# Side-chain edits to a minibinder against a lipocalin-like protein

The target was a lipocalin-like domain-containing protein from Myxococcia.

Target sequence: MPMRRFSWLCALSLLGLLGTACGDPCGDPEDRLVPLSELPCNMTNAEGVWESHPFPPLVTEACNWLEFRGCSTYEIEHPLGRIPSDIIGYISFEQDGRLSTLGSGNSFVIEEAGDSTVIIRNTQNQLFYLRLVLQ

Starting binder sequence: SDAEMLARIQELVDRLEGLGIPLDRHMRHDLDQARLLLDNPGEFSSEPIEFFLDNFEEFVEEIEAAQ

All structures and changes in binding came from computation, not experiment.

## Contacts along the target's Arg98–Ser100 loop

Round 1 put alanine in place of Leu37, which lay in the binder's second helix against target Leu99. Versus the baseline, here the starting design, the variant was predicted to be the weaker binder. It had no reliable bound arrangement, possibly because a methyl group could not reach the target leucine.

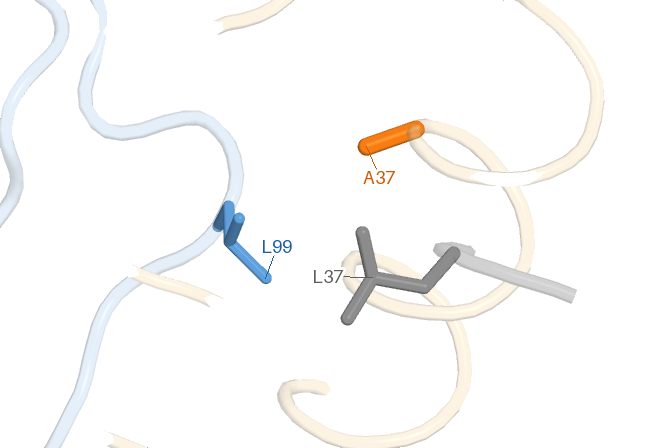
Alanine (orange) in place of Leu37 (gray), overlaid on the baseline pose, with target Leu99 (blue). Throughout, dashed lines are the polar contacts of just the one model drawn; the text follows the consensus of the predictions, so the two can differ.

Round 2 tried phenylalanine in place of His29, a second-helix residue that touched target Tyr90 and Ser100 and hydrogen-bonded to the serine's backbone and side chain. The expected result was a loss of binding. No dependable pose emerged, plausibly because a phenyl ring cannot supply those hydrogen bonds.

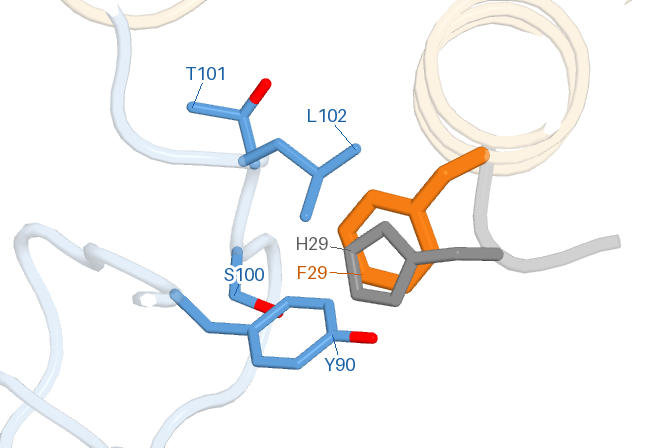
Phenylalanine in place of His29, with target Tyr90, Ser100, Thr101 and Leu102.

Round 3 introduced aspartate in place of Phe44, a binder loop residue resting on target Arg98 and Leu99. This form performed worse than the baseline in the prediction and could not be placed with confidence. A negative charge near the arginine apparently did not compensate for the lost ring.

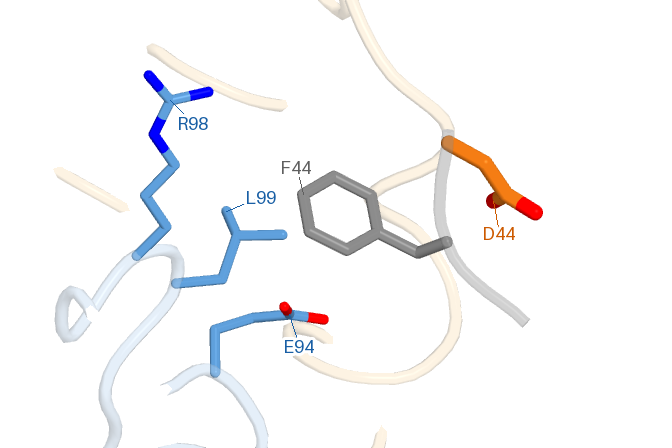
Aspartate in place of Phe44, with target Glu94, Arg98 and Leu99.

Round 4 put aspartate in place of Glu43, the neighboring loop residue, which formed a salt bridge with target Arg98. The computed verdict was a large gain, and the variant became the baseline. The bridge persisted, and binder Leu36 now also met that arginine. The shorter acid may have held it closer to the binder.

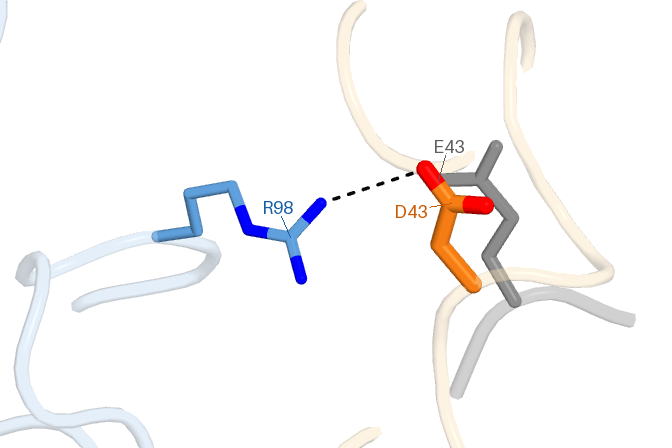
Aspartate in place of Glu43, with target Arg98.

## The target's strands and adjoining loops

Round 5 tested leucine in place of Phe51, which extended from the third helix onto target Ile91, Phe93 and Phe128. Predicted binding went down sharply, and the pose became uncertain. Hydrophobicity alone seemed insufficient for a patch that may need the breadth of an aromatic ring.

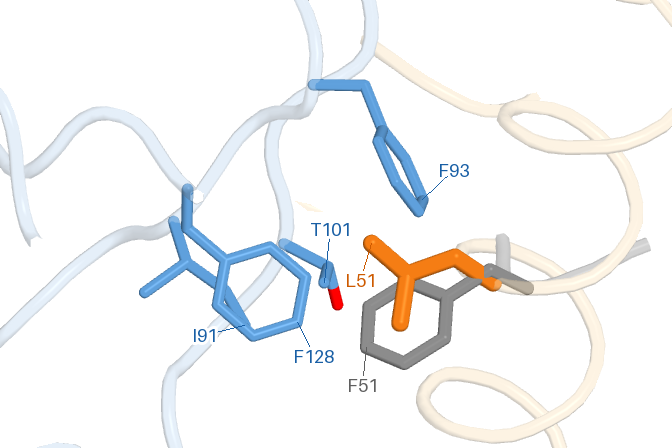
Leucine in place of Phe51, with target Ile91, Phe93, Thr101 and Phe128.

Round 6 combined serine in place of Arg25, a second-helix residue touching target Ile88, with methionine in place of Pro48, a third-helix residue touching target Phe93. Modelled binding suffered greatly. No trustworthy complex was obtained, and neither edit could be blamed individually.

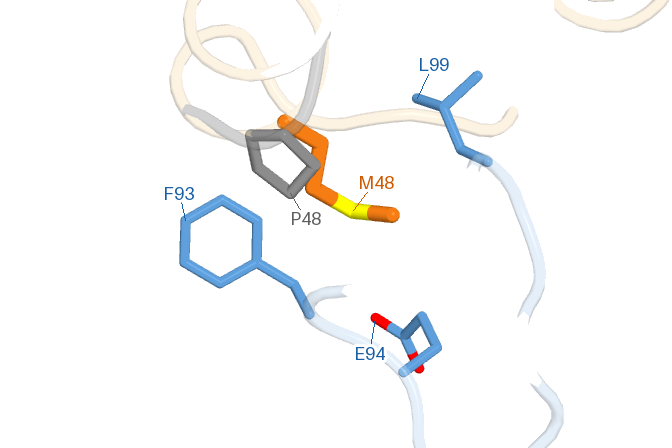
Methionine in place of Pro48, with target Phe93, Glu94 and Leu99.

Round 7 put phenylalanine in place of His26, which sat in the second helix against target Leu102. Versus the baseline, this variant was predicted to be the stronger binder, and the edit was carried forward with Asp43. The new ring reached both Ile88 and Leu102 of the target, whose nonpolar side chains probably suited it better than they did histidine.

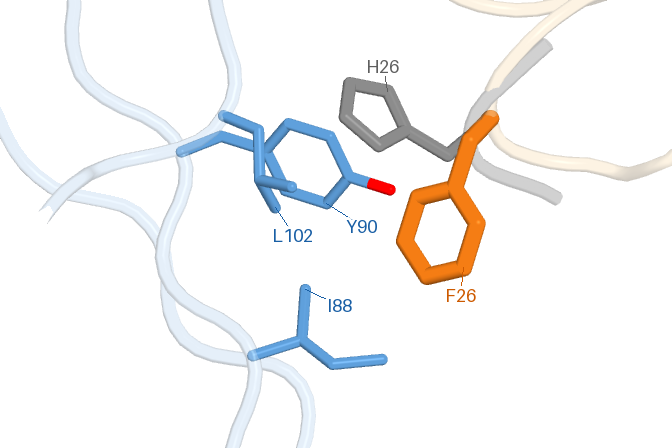
Phenylalanine in place of His26, with target Ile88, Tyr90 and Leu102.

Round 8 tried leucine in place of His29, which now lay against target Phe55 and Tyr90 and still hydrogen-bonded to target Ser100. The expected result was a large loss of binding. The variant lacked a credible pose, again suggesting that a nonpolar side chain could not replace histidine's hydrogen bonding.

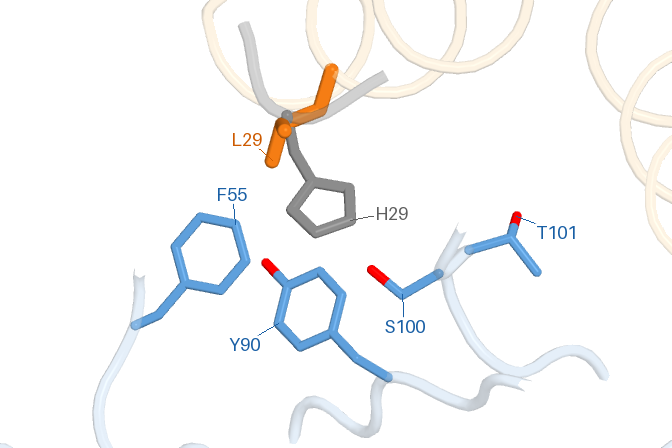
Leucine in place of His29, with target Phe55, Tyr90, Ser100 and Thr101.

Round 9 introduced aspartate in place of Phe51, the ring against target Ile91, Phe93 and Phe128. This form was computed to perform far worse than the baseline, and its placement was unresolved. The edit probably both removed packing and brought a charge into nonpolar surroundings.

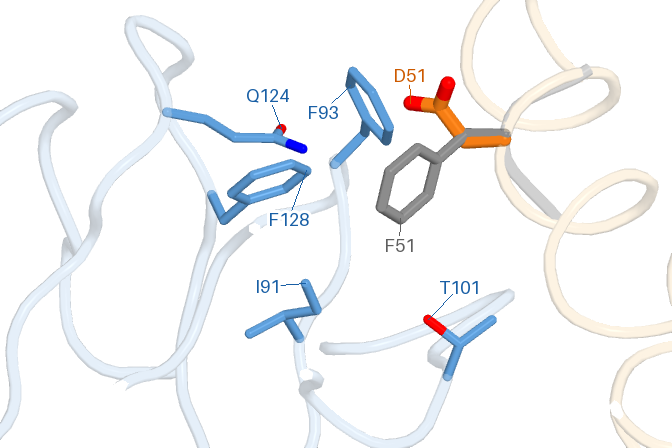
Aspartate in place of Phe51, overlaid on the baseline pose, with target Ile91, Phe93, Thr101, Gln124 and Phe128.

## The target loop from Arg98 to Leu102

Round 10 put glutamine in place of Asp43, the salt-bridge partner of target Arg98. The predicted verdict was a large loss. Glutamine still hydrogen-bonded to the arginine but offered no opposite charge. Together with round 4, this suggested that both charge and short reach were useful here.

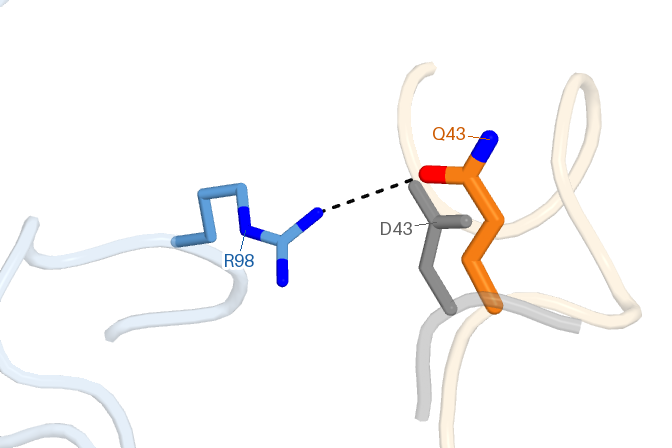
Glutamine in place of Asp43, with target Arg98.

Round 11 tested phenylalanine in place of Asn55, a third-helix residue in contact with target Thr101. Computed binding went down. The ring touched target Thr101 and Leu102, but binder Arg25 lost the salt bridge it had by then formed with target Asp86, and binder His29 lost its bond to the target's Ser100 backbone. The added bulk may have displaced the second helix.

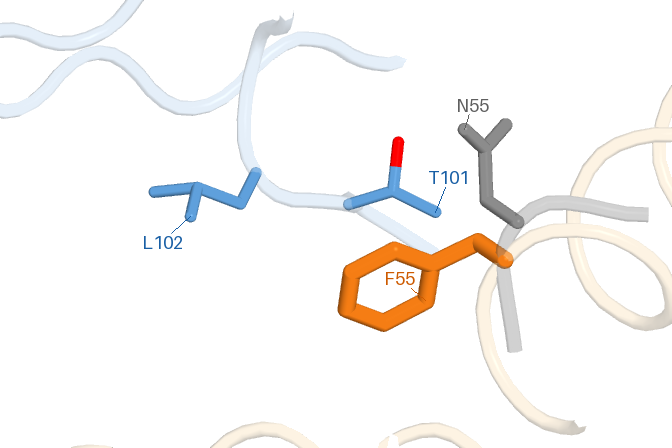
Phenylalanine in place of Asn55, with target Thr101 and Leu102.

Round 12 paired lysine in place of Phe44, which covered target Arg98 and Leu99, with tyrosine in place of Phe52, which met target Leu99 and Thr101 from the third helix. Predicted binding suffered heavily, leaving no reliable pose. Lysine may have repelled the arginine, or the tyrosine hydroxyl may have fitted poorly, but the edits were not tested separately.

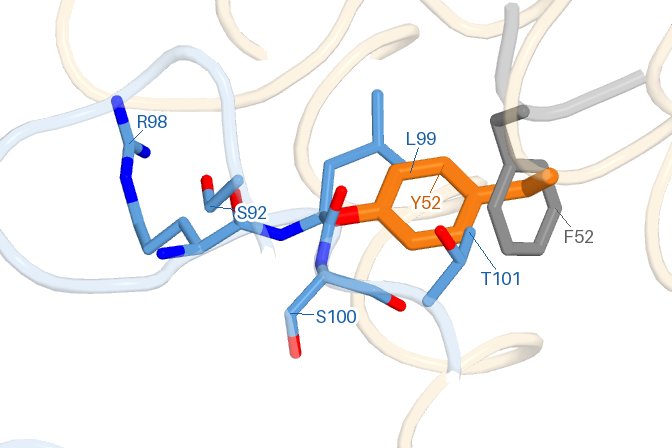
Tyrosine in place of Phe52, overlaid on the baseline pose, with target Ser92, Arg98, Leu99, Ser100 and Thr101.

Round 13 put alanine in place of Phe44, removing the ring beside target Arg98 and Leu99. Versus the baseline, the variant was predicted to be much the weaker binder, and its position was uncertain. Because alanine added no charge, lost packing was a likely common factor in all the edits at this position.

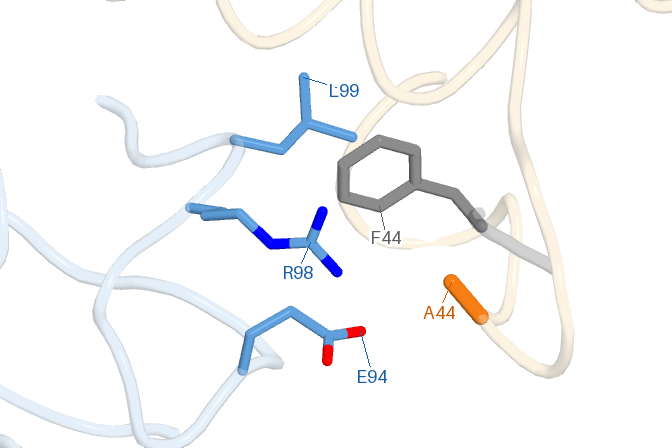
Alanine in place of Phe44, overlaid on the baseline pose, with target Glu94, Arg98 and Leu99.

Round 14 repeated phenylalanine in place of His29, now alongside binder Phe26 and Asp43. The histidine had contacted target Phe55 and Tyr90 and bonded to target Ser100. The expected result was a large loss of binding, again without a dependable pose. Gains elsewhere had apparently not made its hydrogen bonds dispensable.

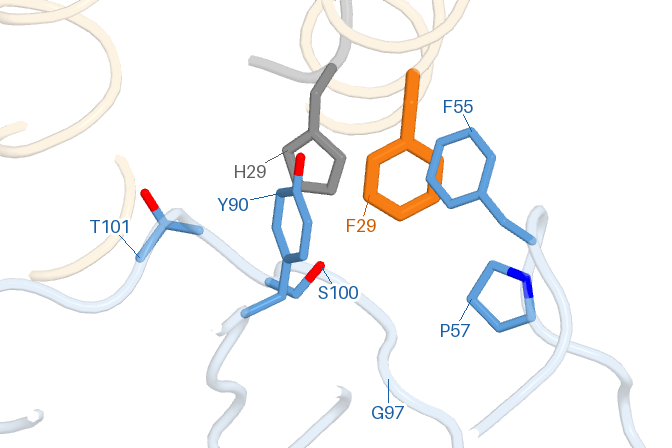
Phenylalanine in place of His29, with target Phe55, Pro57, Tyr90, Gly97, Ser100 and Thr101.

## Helix contacts with target Phe93, Glu94 and Leu99–Leu102

Round 15 combined glutamate in place of Asp30, a second-helix residue without a consistent target contact, with asparagine in place of Pro48, which touched target Phe93. This form was predicted to perform better than the baseline, and both edits were kept.

Binder Glu30 lay against target Thr101 and hydrogen-bonded to it and to the target's Leu102 backbone. Binder Asn48 retained target Phe93 and added a hydrogen bond to target Glu94, while binder Phe59 gained contact with target Leu102. The longer acid and the new amide may both have helped, but their contributions were not separated.

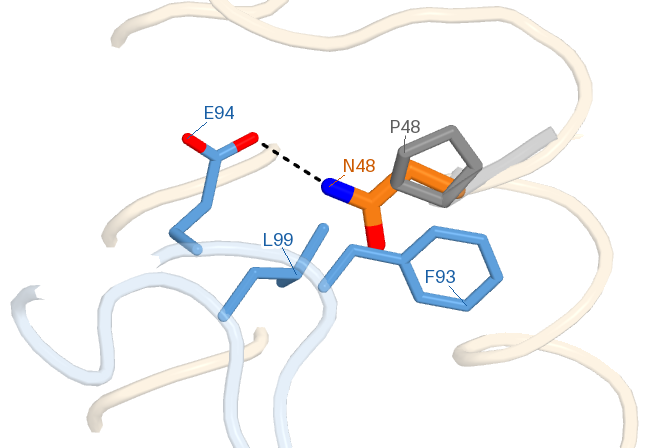
Asparagine in place of Pro48, with target Phe93, Glu94 and Leu99.

Round 16 put serine in place of Gln33, a second-helix residue that touched target Leu99 and hydrogen-bonded to the target backbone at Leu99 and Ser100. The computed verdict was a large loss, with no convincing bound arrangement. Serine, although polar, was probably too short to reach that backbone.

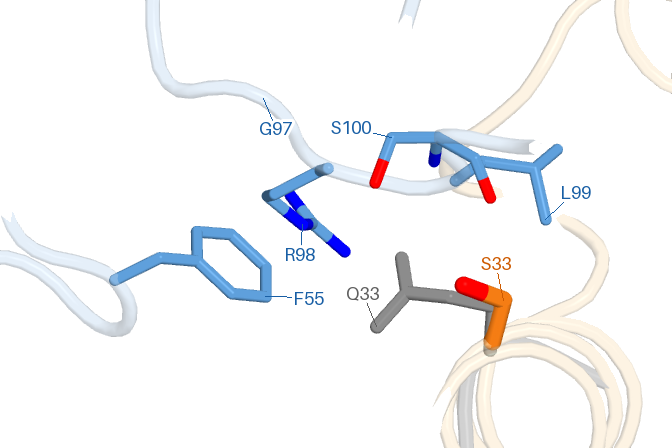
Serine in place of Gln33, overlaid on the baseline pose, with target Phe55, Gly97, Arg98, Leu99 and Ser100.

Round 17 tried histidine in place of Phe52, which rested on target Leu99 and Thr101. Predicted binding went down steeply. Histidine kept only the leucine contact, and the bridge from binder Arg25 to target Asp86 disappeared. A smaller, more polar ring probably filled this site less well.

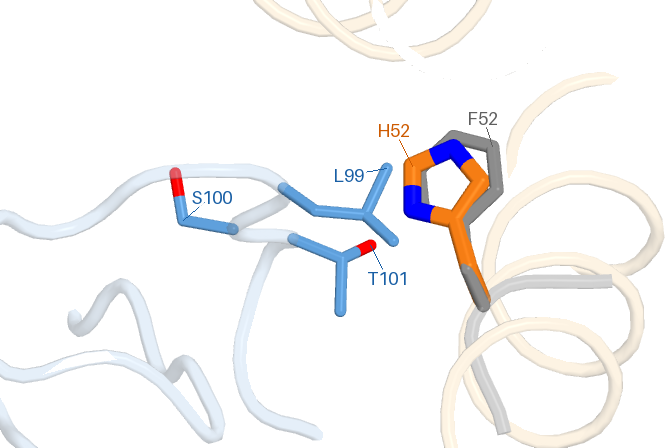
Histidine in place of Phe52, with target Leu99, Ser100 and Thr101.

Round 18 tested methionine in place of Phe52, at the same contact with target Leu99 and Thr101. Modelled binding suffered. Methionine touched target Phe93, Leu99, Ser100 and Thr101, and binder Gln33 gained packing against target Ser100. However, binder Arg25, Glu47 and Asn48 lost their respective interactions with target Asp86, Phe93 and Glu94. The flexible chain may have preserved local packing better than histidine while still shifting the wider interface.

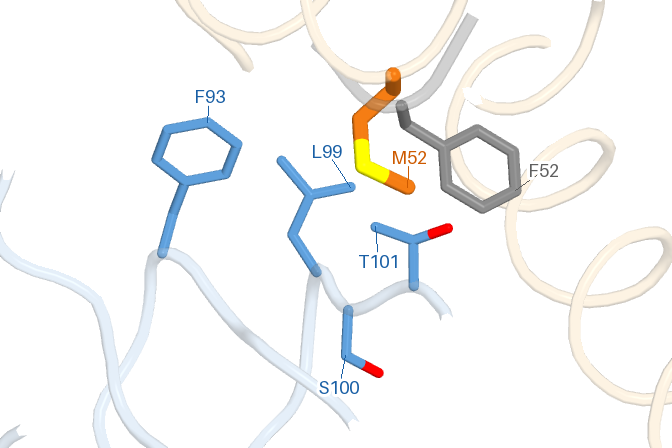
Methionine in place of Phe52, with target Phe93, Leu99, Ser100 and Thr101.

Round 19 put glutamine in place of Asn48, which touched target Phe93 and hydrogen-bonded to target Glu94. Versus the baseline, the variant was predicted to bind about equally well, and asparagine was retained. Glutamine made the same contacts, suggesting that the site accepted an amide of either length.

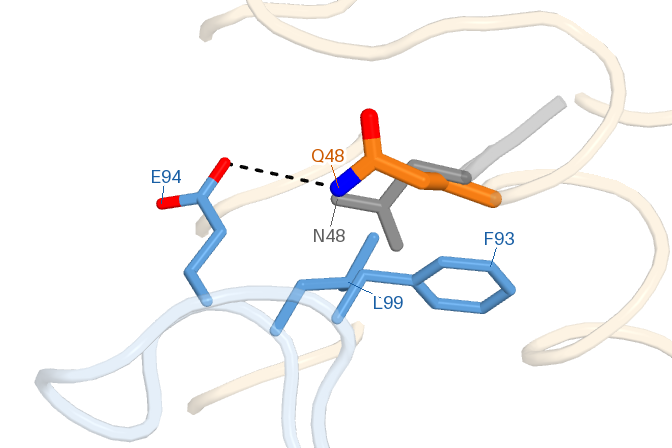
Glutamine in place of Asn48, with target Phe93, Glu94 and Leu99.

## The interface as a whole

The best design came from round 15 and was predicted to bind far better than the starting design, with a confidently modelled interface. It carried phenylalanine in place of His26, glutamate in place of Asp30, aspartate in place of Glu43 and asparagine in place of Pro48.

Final binder sequence: SDAEMLARIQELVDRLEGLGIPLDRFMRHELDQARLLLDNPGDFSSENIEFFLDNFEEFVEEIEAAQ

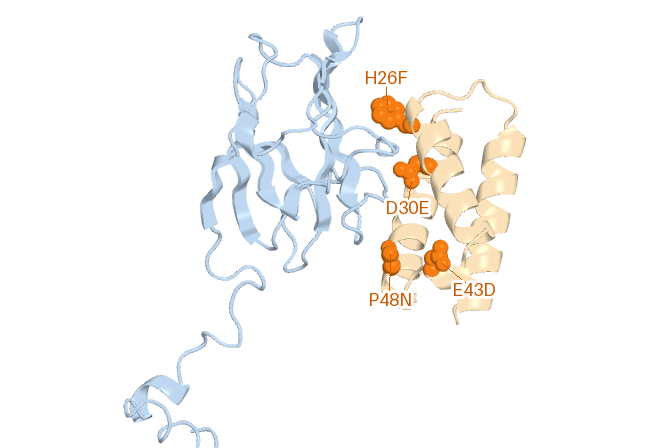
The final complex, with the target in pale blue, the binder in pale orange and side chains that differ from the start as orange spheres.

The predictions favored a binder that covered the target's nonpolar side chains with large hydrophobic groups. These were phenylalanines at binder position 26 for target Ile88 and Leu102, at 44 for Arg98 and Leu99, at 51 for Ile91, Phe93 and Phe128, and at 52 for Leu99 and Thr101, together with leucine at 37 for Leu99.

They also favored polar groups of suitable reach: histidine at binder position 29 for target Ser100, glutamine at 33 for the target loop's backbone, and aspartate at 43 for target Arg98. Glutamate at 30 and an amide at 48 were favored in combination. The predictions argued against shrinking the hydrophobic residues or making them polar, using nonpolar residues at 29, shortening 33, lengthening or neutralizing 43, and adding local packing, as at 52 and 55, at the expense of polar contacts elsewhere.